Reshaping a minibinder against an alphaproteobacterial oxidoreductase

An arginine on a helix, with a phenylalanine one turn before it and a leucine one turn after, is the landmark of this site. It belongs to the target, an oxidoreductase from Alphaproteobacteria that is probably involved in sulfite reduction. All structures and outcomes here are a structural model's predictions, plausible but untested by experiment.

Target sequence, possibly a single domain: MGFQATLRADTSAAAPAPAQTDKGTRPMTIIVRDDGFHADDRTDFLDLASDTDPATLDPATTQPIRIAFPSSADGRGFSLARLLRLRGYTGRLRAQGHVLADQYAMARRCGFDEVEIDDTLAARQPEDQWLFRADWKAQNYQSLLRGA

Starting binder, 93 residues: MIEEIIKALKEGNYEEAEELFEKWVREQTGLSEDEDLEELWDDILFLLYSIAYGNFEDAKEYIEFIEKKEAYKEIKDFKSALEAIKEFLEEEQ

Structure prediction before any mutation:
Amino acid sequence: MGFQATLRADTSAAAPAPAQTDKGTRPMTIIVRDDGFHADDRTDFLDLASDTDPATLDPATTQPIRIAFPSSADGRGFSLARLLRLRGYTGRLRAQGHVLADQYAMARRCGFDEVEIDDTLAARQPEDQWLFRADWKAQNYQSLLRGA
Amino acid sequence: MIEEIIKALKEGNYEEAEELFEKWVREQTGLSEDEDLEELWDDILFLLYSIAYGNFEDAKEYIEFIEKKEAYKEIKDFKSALEAIKEFLEEEQ
């Protein structure tokens, strides 16, 4: 099932800019924050695999960190993010890859500032599903476990 | 009570383990839902989440951070519960 779930069948009323042509040949990067979808800002991240040992990282680094999520069932990225924060990392932290809208509150709670997904995943989970999770500080932890 | 939490963990029933853990903590402390213990609930959430995804080395390290928190000294048998979970993690190795 394509990107159809979040988009209308027509483009009536206020036609968006031609940014949609990029979807035909390349995945479009979408950044999710508490207020919804954003374009990628192309920050130079230190890229980490989800299985990185947090003890090997300098928590004083000022470099933004991006942790890869190779599947939504691989929760090690959340553990890594939490351990980085506990060890003192205060920089910008991004979750990238297979993160579901139901996992957004968990991502924020464990210390991620934002989530990076491609247009295929965004088509399956429209912006309003992520916004439903955006009040992550108000969620009790039982709801967060169920969302994972 | 701790035995029930460990049984739930062994069976992969992580939502049940969380519910039992919360119930047990509320019984030990008398806390209502409205009381400000968000850090404790986050610690429990993250610990159980790490276990649910099989990240046992992360879970052990997280227990070390939780054990050191002064705020938790008032919770009767909390250290014993953490040690029981740690033993469970070691047995699954």
């Amino acid at each position: 099932m394509g990107f159809q779930a979040t988009l209308r069948a027509d483009t009536s009323a206020a036609a968006p800019a031609p940014a949609q042509t990029d979807k035909g040949t390349r995945p479009m990067t979408i950044i999710v924050r508490d207020d919804g979808f954003h374009a990628d800002d192309r920050t130079d991240f230190l890229d980490l695999a989800s299985d990185t040992d947090p003890a090997t990282l300098d928590p004083a680094t000022t470099q933004p960190i991006r942790i890869a999520f190779p599947s939504s069932a691989d929760g090690r990225g959340f553990s890594l993010a939490r351990l980085l924060r506990l060890r003192g990392y205060t920089g910008r932290l991004r979750a990238q890859g297979h993160v579901l809208a139901d996992q957004y509150a968990m991502a924020r709670r464990c210390g991620f500032d934002e989530v990076e997904i491609d247009d295929t995943l965004a088509a399956r989970q429209p912006e309003d599903q992520w916004l439903f999770r955006a009040d992550w500080k108000a969620q009790n932890y039982q709801s967060l476990l169920r969302g994972a | 009570m701790i035995e029930e939490i460990i049984k739930a963990l062994k069976e992969g029933n992580y939502e049940e383990a969380e519910e039992l853990f919360e119930k047990w903590v509320r019984e030990q402390t008398g806390l209502s839902e409205d009381e400000d213990l968000e850090e404790l609930w986050d610690d429990i959430l993250f610990l159980l989440y790490s276990i649910a995804y099989g990240n046992f080395e992360d879970a052990k390290e997280y227990i070390e951070f939780i054990e050191k928190k002064e705020a938790y000294k008032e919770i009767k048998d909390f250290k014993s519960a953490l040690e029981a979970i740690k033993e469970f993690l070691e047995e699954e190795q």

At the start, the binder's third and fourth helices lay against the target's R82, its neighbours F78, L83 and L86, and the nearby M106 and R109. The second helix reached the target's Y141. Each variant was built on the best design so far, the baseline, and compared with it. Mutations always refer to the binder.

1. Y62F changed a tyrosine in the fourth helix that hydrogen-bonded to the target's R82 and leaned on R82 and L86. The result was a large predicted gain, and the variant became the baseline. The binder repositioned, with F62 touching the target's S79, R82, L83 and L86, while binder E18 and E22 lost hydrogen bonds to the target's Y141 and Q142. A nonpolar side chain probably suited this leucine-rich patch better than one bearing a hydroxyl.

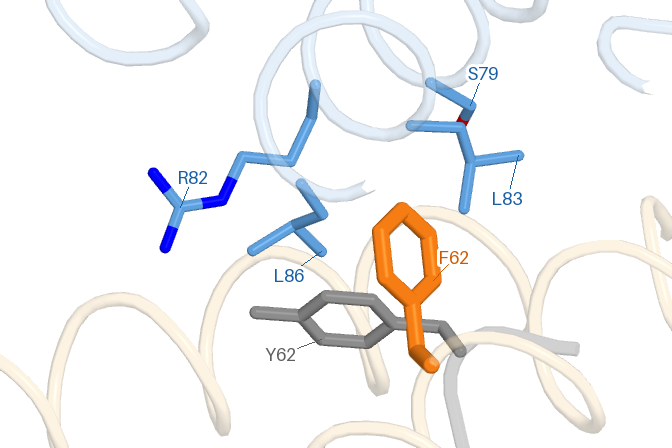
Y62F beside target S79, R82, L83 and L86, with the old side chain gray, the new one orange and target residues blue. Dashes in these pictures mark polar contacts in a single prediction; the text counts only contacts that most of the models share.

2. E15R+Y53W altered the second and third helices. E15 had a salt bridge with the target's R146, while Y53 touched the target's G75 and A148 and hydrogen-bonded to the A148 backbone. The pair came out behind in the prediction and was dropped. R15 found no lasting partner, W53 kept only G75, and binder D58 lost contact with the target's R76 and S79. Either the charge reversal or the bulkier ring could have been responsible.

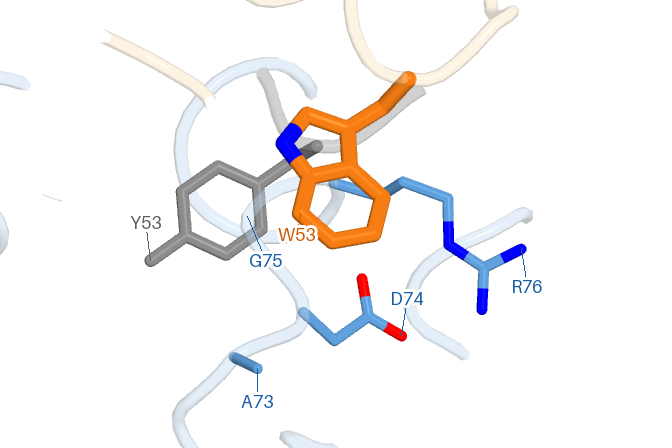
Y53W near target A73, D74, G75 and R76, with the old binder laid onto the new pose.

3. W41Y reduced a third-helix ring that rested on the target's Y141. The prediction was essentially unchanged, so W41 stayed. Y41 touched both Y141 and L145 of the target, suggesting that either aromatic could serve here.

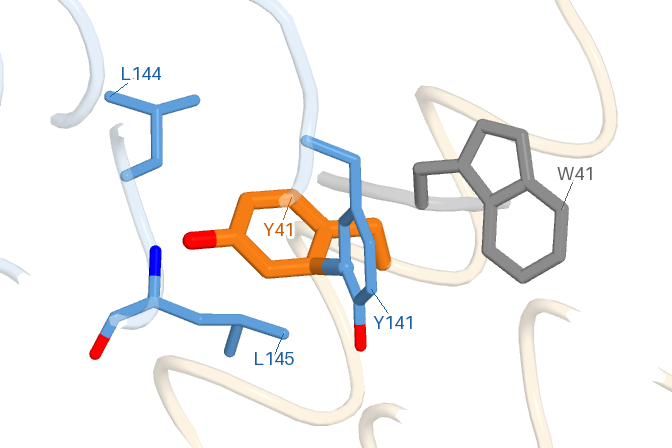
W41Y with target Y141, L144 and L145.

4. D58N removed the charge from a fourth-helix aspartate that touched the target's R76, S79 and L83 and formed a salt bridge with R76. A large predicted loss followed, and D58 was retained. The asparagine made only a hydrogen bond to S79. Since the two side chains are similar in shape, the missing negative charge near an arginine-rich surface was the likely cause.

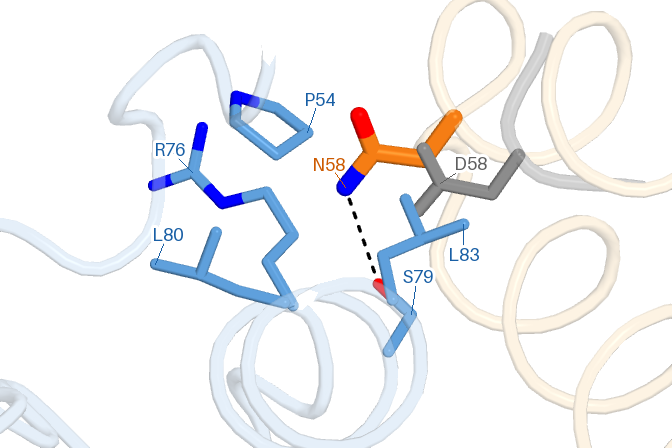
D58N with target P54, R76, S79, L80 and L83.

5. Y49F took the hydroxyl off a third-helix ring that contacted the target's G75, F78, M106 and A148. This variant came out ahead in the prediction and became the baseline. F49 kept F78 and M106, and the binder moved so that its Y14 met the target's F78, Q103 and M106. Binder W41 left the target's Y141, and binder D58 lost its salt bridge to R76, which was evidently dispensable in this arrangement. Closer nonpolar packing around F78 and M106 may have outweighed those losses.

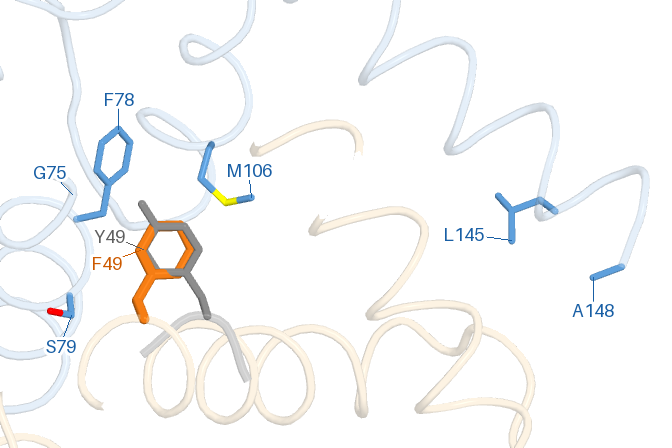
Y49F with target G75, F78, S79, M106, L145 and A148.

6. R26K exchanged positive residues at a second-helix position with no persistent target contact. The prediction hardly moved, and the mutation was left out. Lysine did not engage the target either.

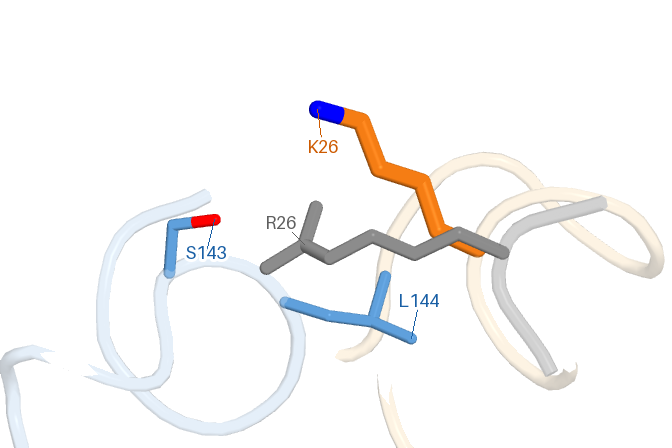
R26K with target S143 and L144.

7. L45I swapped isomers in the third helix, where leucine lay against the target's M106 and R109. It brought a predicted loss, so L45 remained. Isoleucine reached only M106. Its branch sits next to the backbone, which changes its reach and is less favorable in a helix, and either effect may have mattered.

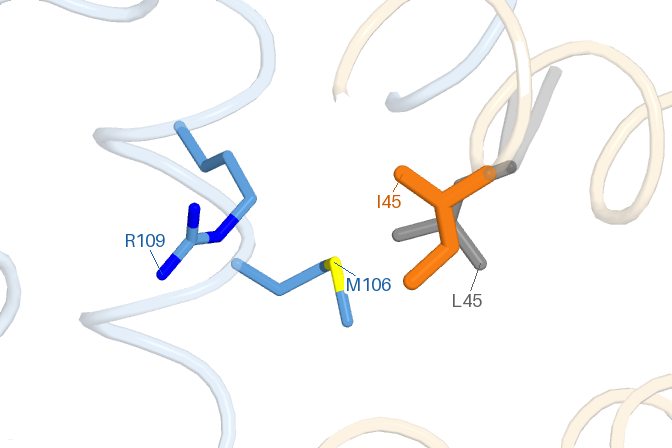
L45I with target M106 and R109.

8. F46L replaced a third-helix ring nestled among the target's F78, R82, M106, R109 and C110. The variant fell behind in the prediction and was set aside. L46 lost R109, and the binder settled differently: its F21, E22 and V25 met the target around Y141 and L144, while its Y14 left F78, Q103 and M106. The full ring probably filled this central hollow in a way leucine could not.

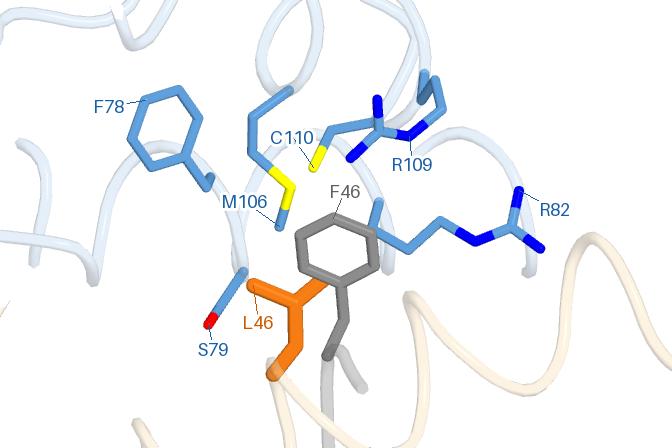
F46L with target F78, S79, R82, M106, R109 and C110.

9. L45V+E61Q shortened the leucine touching the target's M106 and R109 and neutralized a fourth-helix glutamate that lay on the target's L83 and paired with R87. The predicted loss was large, and neither mutation was kept. V45 only grazed M106, Q61 made a hydrogen bond to R87 in place of the salt bridge, and the binder moved, pulling its Y14 away from F78, Q103 and M106. Reduced packing and lost charge may both have contributed.

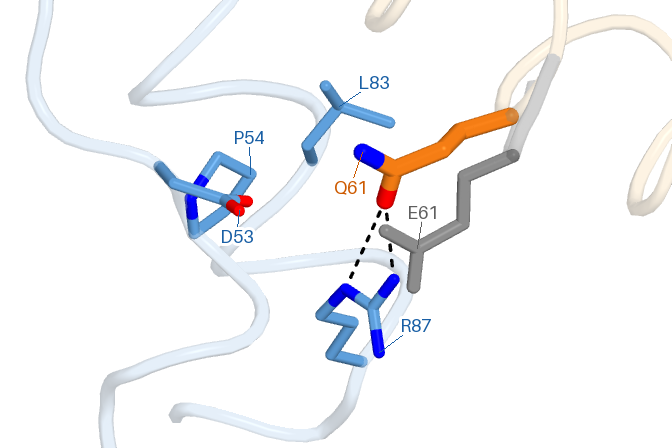
E61Q with target D53, P54, L83 and R87.

10. F62L replaced the ring that spanned the target's S79, R82, L83 and L86. In the prediction it came out behind, leaving the baseline as it was. L62 held only L83, although binder E38 picked up the target's L145. Being nonpolar was apparently not enough, and the side chain also needed to reach across the patch.

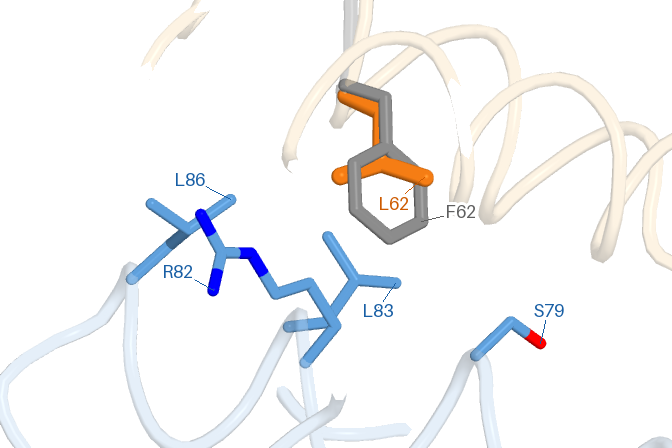
F62L with target S79, R82, L83 and L86.

11. Y53F+F62M changed the tyrosine then lying along the target's D74, G75 and R76, together with the phenylalanine on S79, R82, L83 and L86. The combination gave a predicted gain, and both mutations entered the baseline. F53 kept the same partners, and M62 retained R82, L83 and L86. Binder Y14 gained hydrogen bonds to the backbone of the target's A73 and G75, binder I66 reached L86, and binder L45 slipped off M106 and R109. Long, flexible methionine plausibly spanned what leucine could not, but neither mutation can be credited alone.

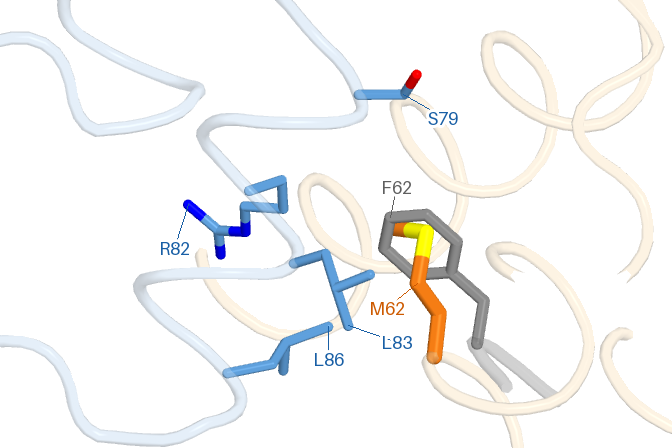
F62M with target S79, R82, L83 and L86.

12. D42K+F49L altered the third helix, where D42 formed a salt bridge with the target's R109 and F49 covered the target's G75, F78 and M106. This variant came out far behind in the prediction and was discarded. K42 put a positive charge near R82 while still touching R109, and L49 met F78 and S79 but lost G75 and M106. Binder E39 also lost a backbone hydrogen bond to R82, and binder I66 left L86. Repulsion and poorer packing were both plausible causes.

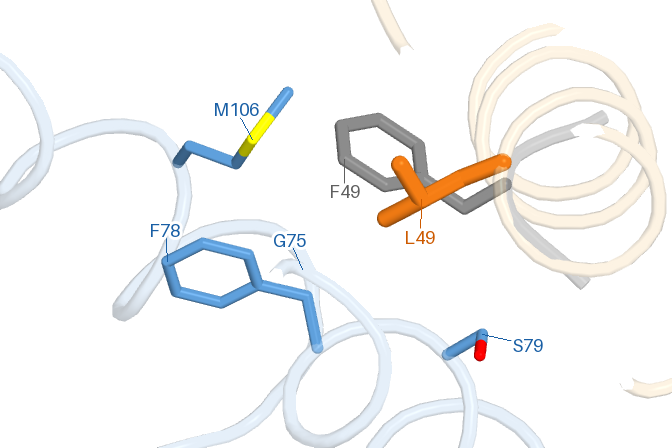
F49L with target G75, F78, S79 and M106.

13. F21M changed a second-helix residue that had no regular partner on the target. Neither a gain nor a loss was predicted, and F21 stayed. Methionine likewise remained outside the interface.

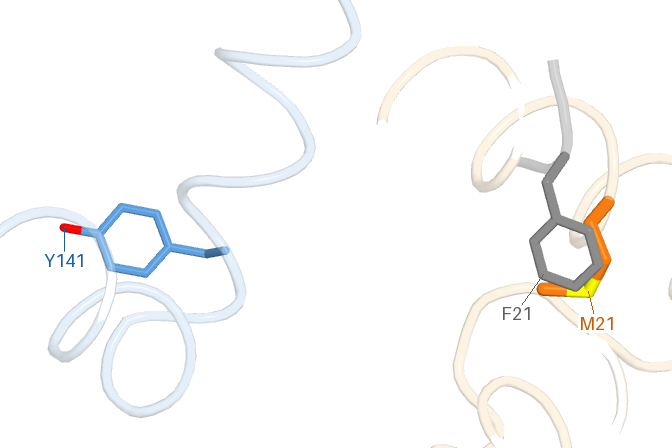
F21M with target Y141.

14. Y14F+F65L changed rings in the second and fourth helices. Y14 hydrogen-bonded to the backbone of the target's A73 and G75 and touched Q103 and M106, while F65 rested on the target's L86 and R87. Together they came out ahead in the prediction and were carried forward. F14 lay against A73, D74, G75, F78 and M106, and L65 kept the partners of F65. Broader ring packing may have repaid the lost hydrogen bonds, though a better fit of leucine could also explain the result.

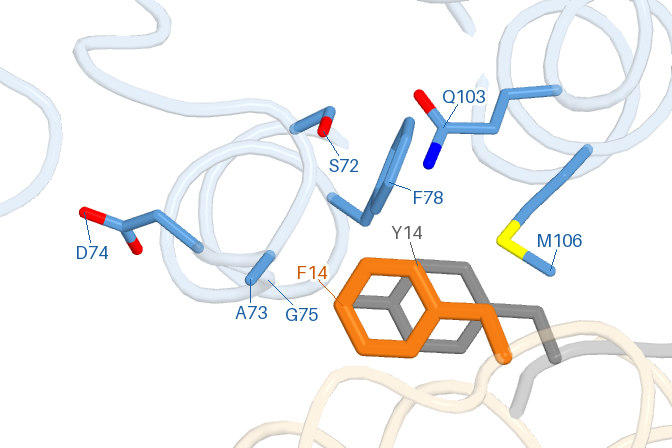
Y14F with target S72, A73, D74, G75, F78, Q103 and M106.

15. L37P put proline at a loop position that did not engage the target. The prediction stayed level, and L37 was kept. Proline made no lasting contact either, and binder E39 lost its backbone hydrogen bond to the target's R82 at no evident cost.

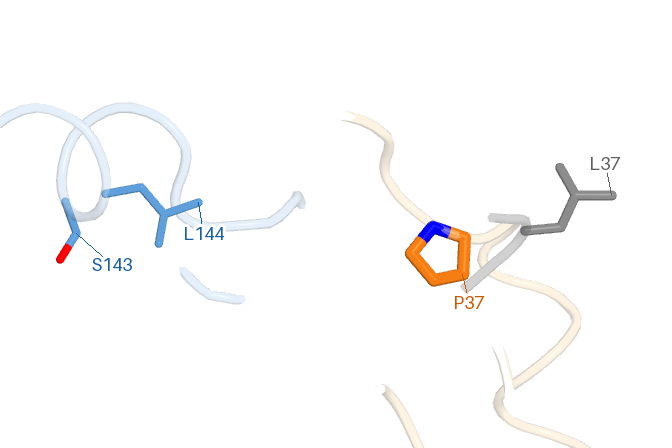
L37P with target S143 and L144.

16. L45I+F53L changed a leucine that by then only brushed the target's R109, and the ring lying along the target's D74, G75 and R76. A predicted loss ruled the pair out. I45 had no stable contact, and L53 kept only R76. A flat ring may cover this stretch better, but L45I had already fallen behind alone, so the cost of F53L was uncertain.

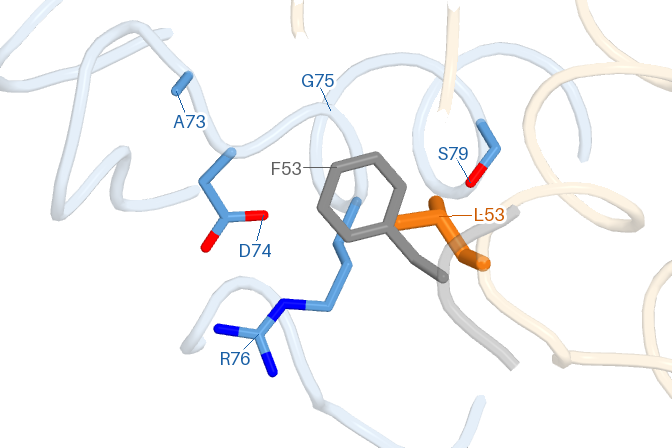
F53L with target A73, D74, G75, R76 and S79.

17. D42S removed the aspartate that paired with the target's R109. The variant drew even in the prediction and was not adopted. Serine just skimmed R82 and R109, while binder E39 formed a salt bridge with R82, perhaps compensating. An acid at position 42 therefore seemed optional.

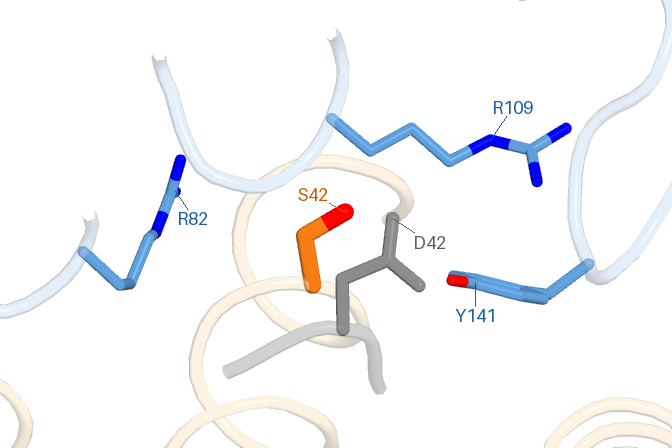
D42S with target R82, R109 and Y141.

18. D34L+D58E changed a loop aspartate with no consistent target contact and the fourth-helix aspartate that now touched the target's P54 and L83, near the like charge of the target's D53. There was no clear predicted change, and the baseline stood. L34 reached the target's L145, while E58 touched S79 and L83 and hydrogen-bonded to S79. Keeping the negative charge may explain why position 58 tolerated this change, although the two mutations could have offset each other.

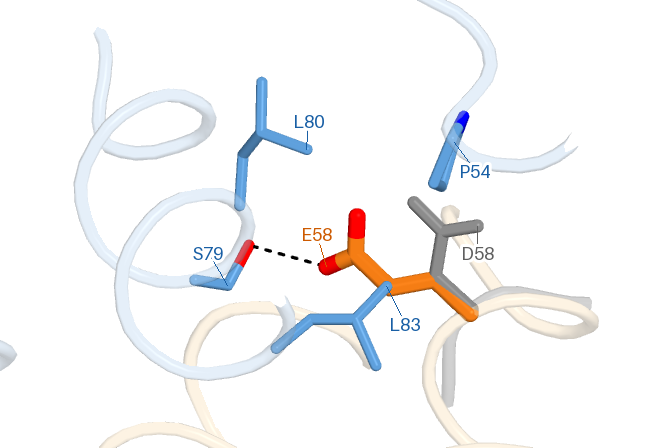
D58E with target P54, S79, L80 and L83.

The best design overall came from variant 14 and carried Y14F+Y49F+Y53F+Y62M+F65L. It came out far ahead of the start in the prediction, with a confidently modelled interface.

Final sequence: MIEEIIKALKEGNFEEAEELFEKWVREQTGLSEDEDLEELWDDILFLLFSIAFGNFEDAKEMIELIEKKEAYKEIKDFKSALEAIKEFLEEEQ

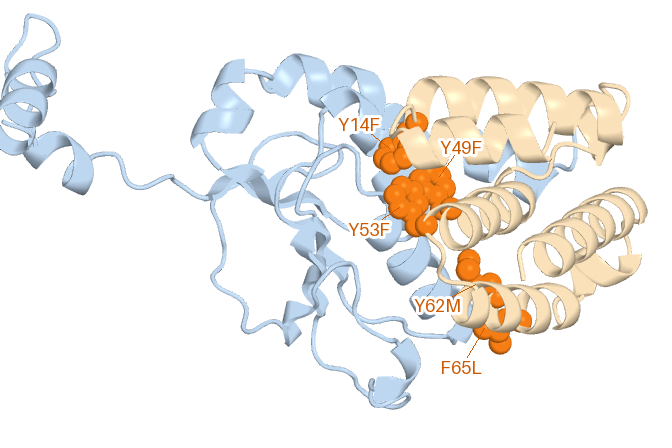
The final complex, with the target pale blue, the binder pale orange and side chains that differ from the start as orange spheres.

Against this target, the predictions favor a nonpolar centre bordered by acids. Binder positions 14, 46 and 49 suited phenylalanine, gathered around the target's F78 and M106, with another at 53 along D74 to R76. The target's L83 and L86 patch favored a far-reaching nonpolar side chain at binder position 62, either phenylalanine or methionine, with L65 and I66 alongside. Methionine at 62, leucine at 65 and phenylalanine at 14 and 53 were each introduced as part of a pair, so their individual value is less certain.

At the border, the predictions favor an acid at binder position 58 and, more tentatively, at 61 opposite the target's R87. Binder E18 and D43 also paired with the target's R109 and R82, but were never varied. The clearest things to avoid were tyrosine at 49 or 62, leucine at 46 or 62, isoleucine at 45 and asparagine at 58. Positive charge at 15 or 42 and leucine at 49 or 53 were also suspect, though seen only in combinations. The mutations tried away from the interface, at 21, 26 and 37, made no appreciable predicted difference.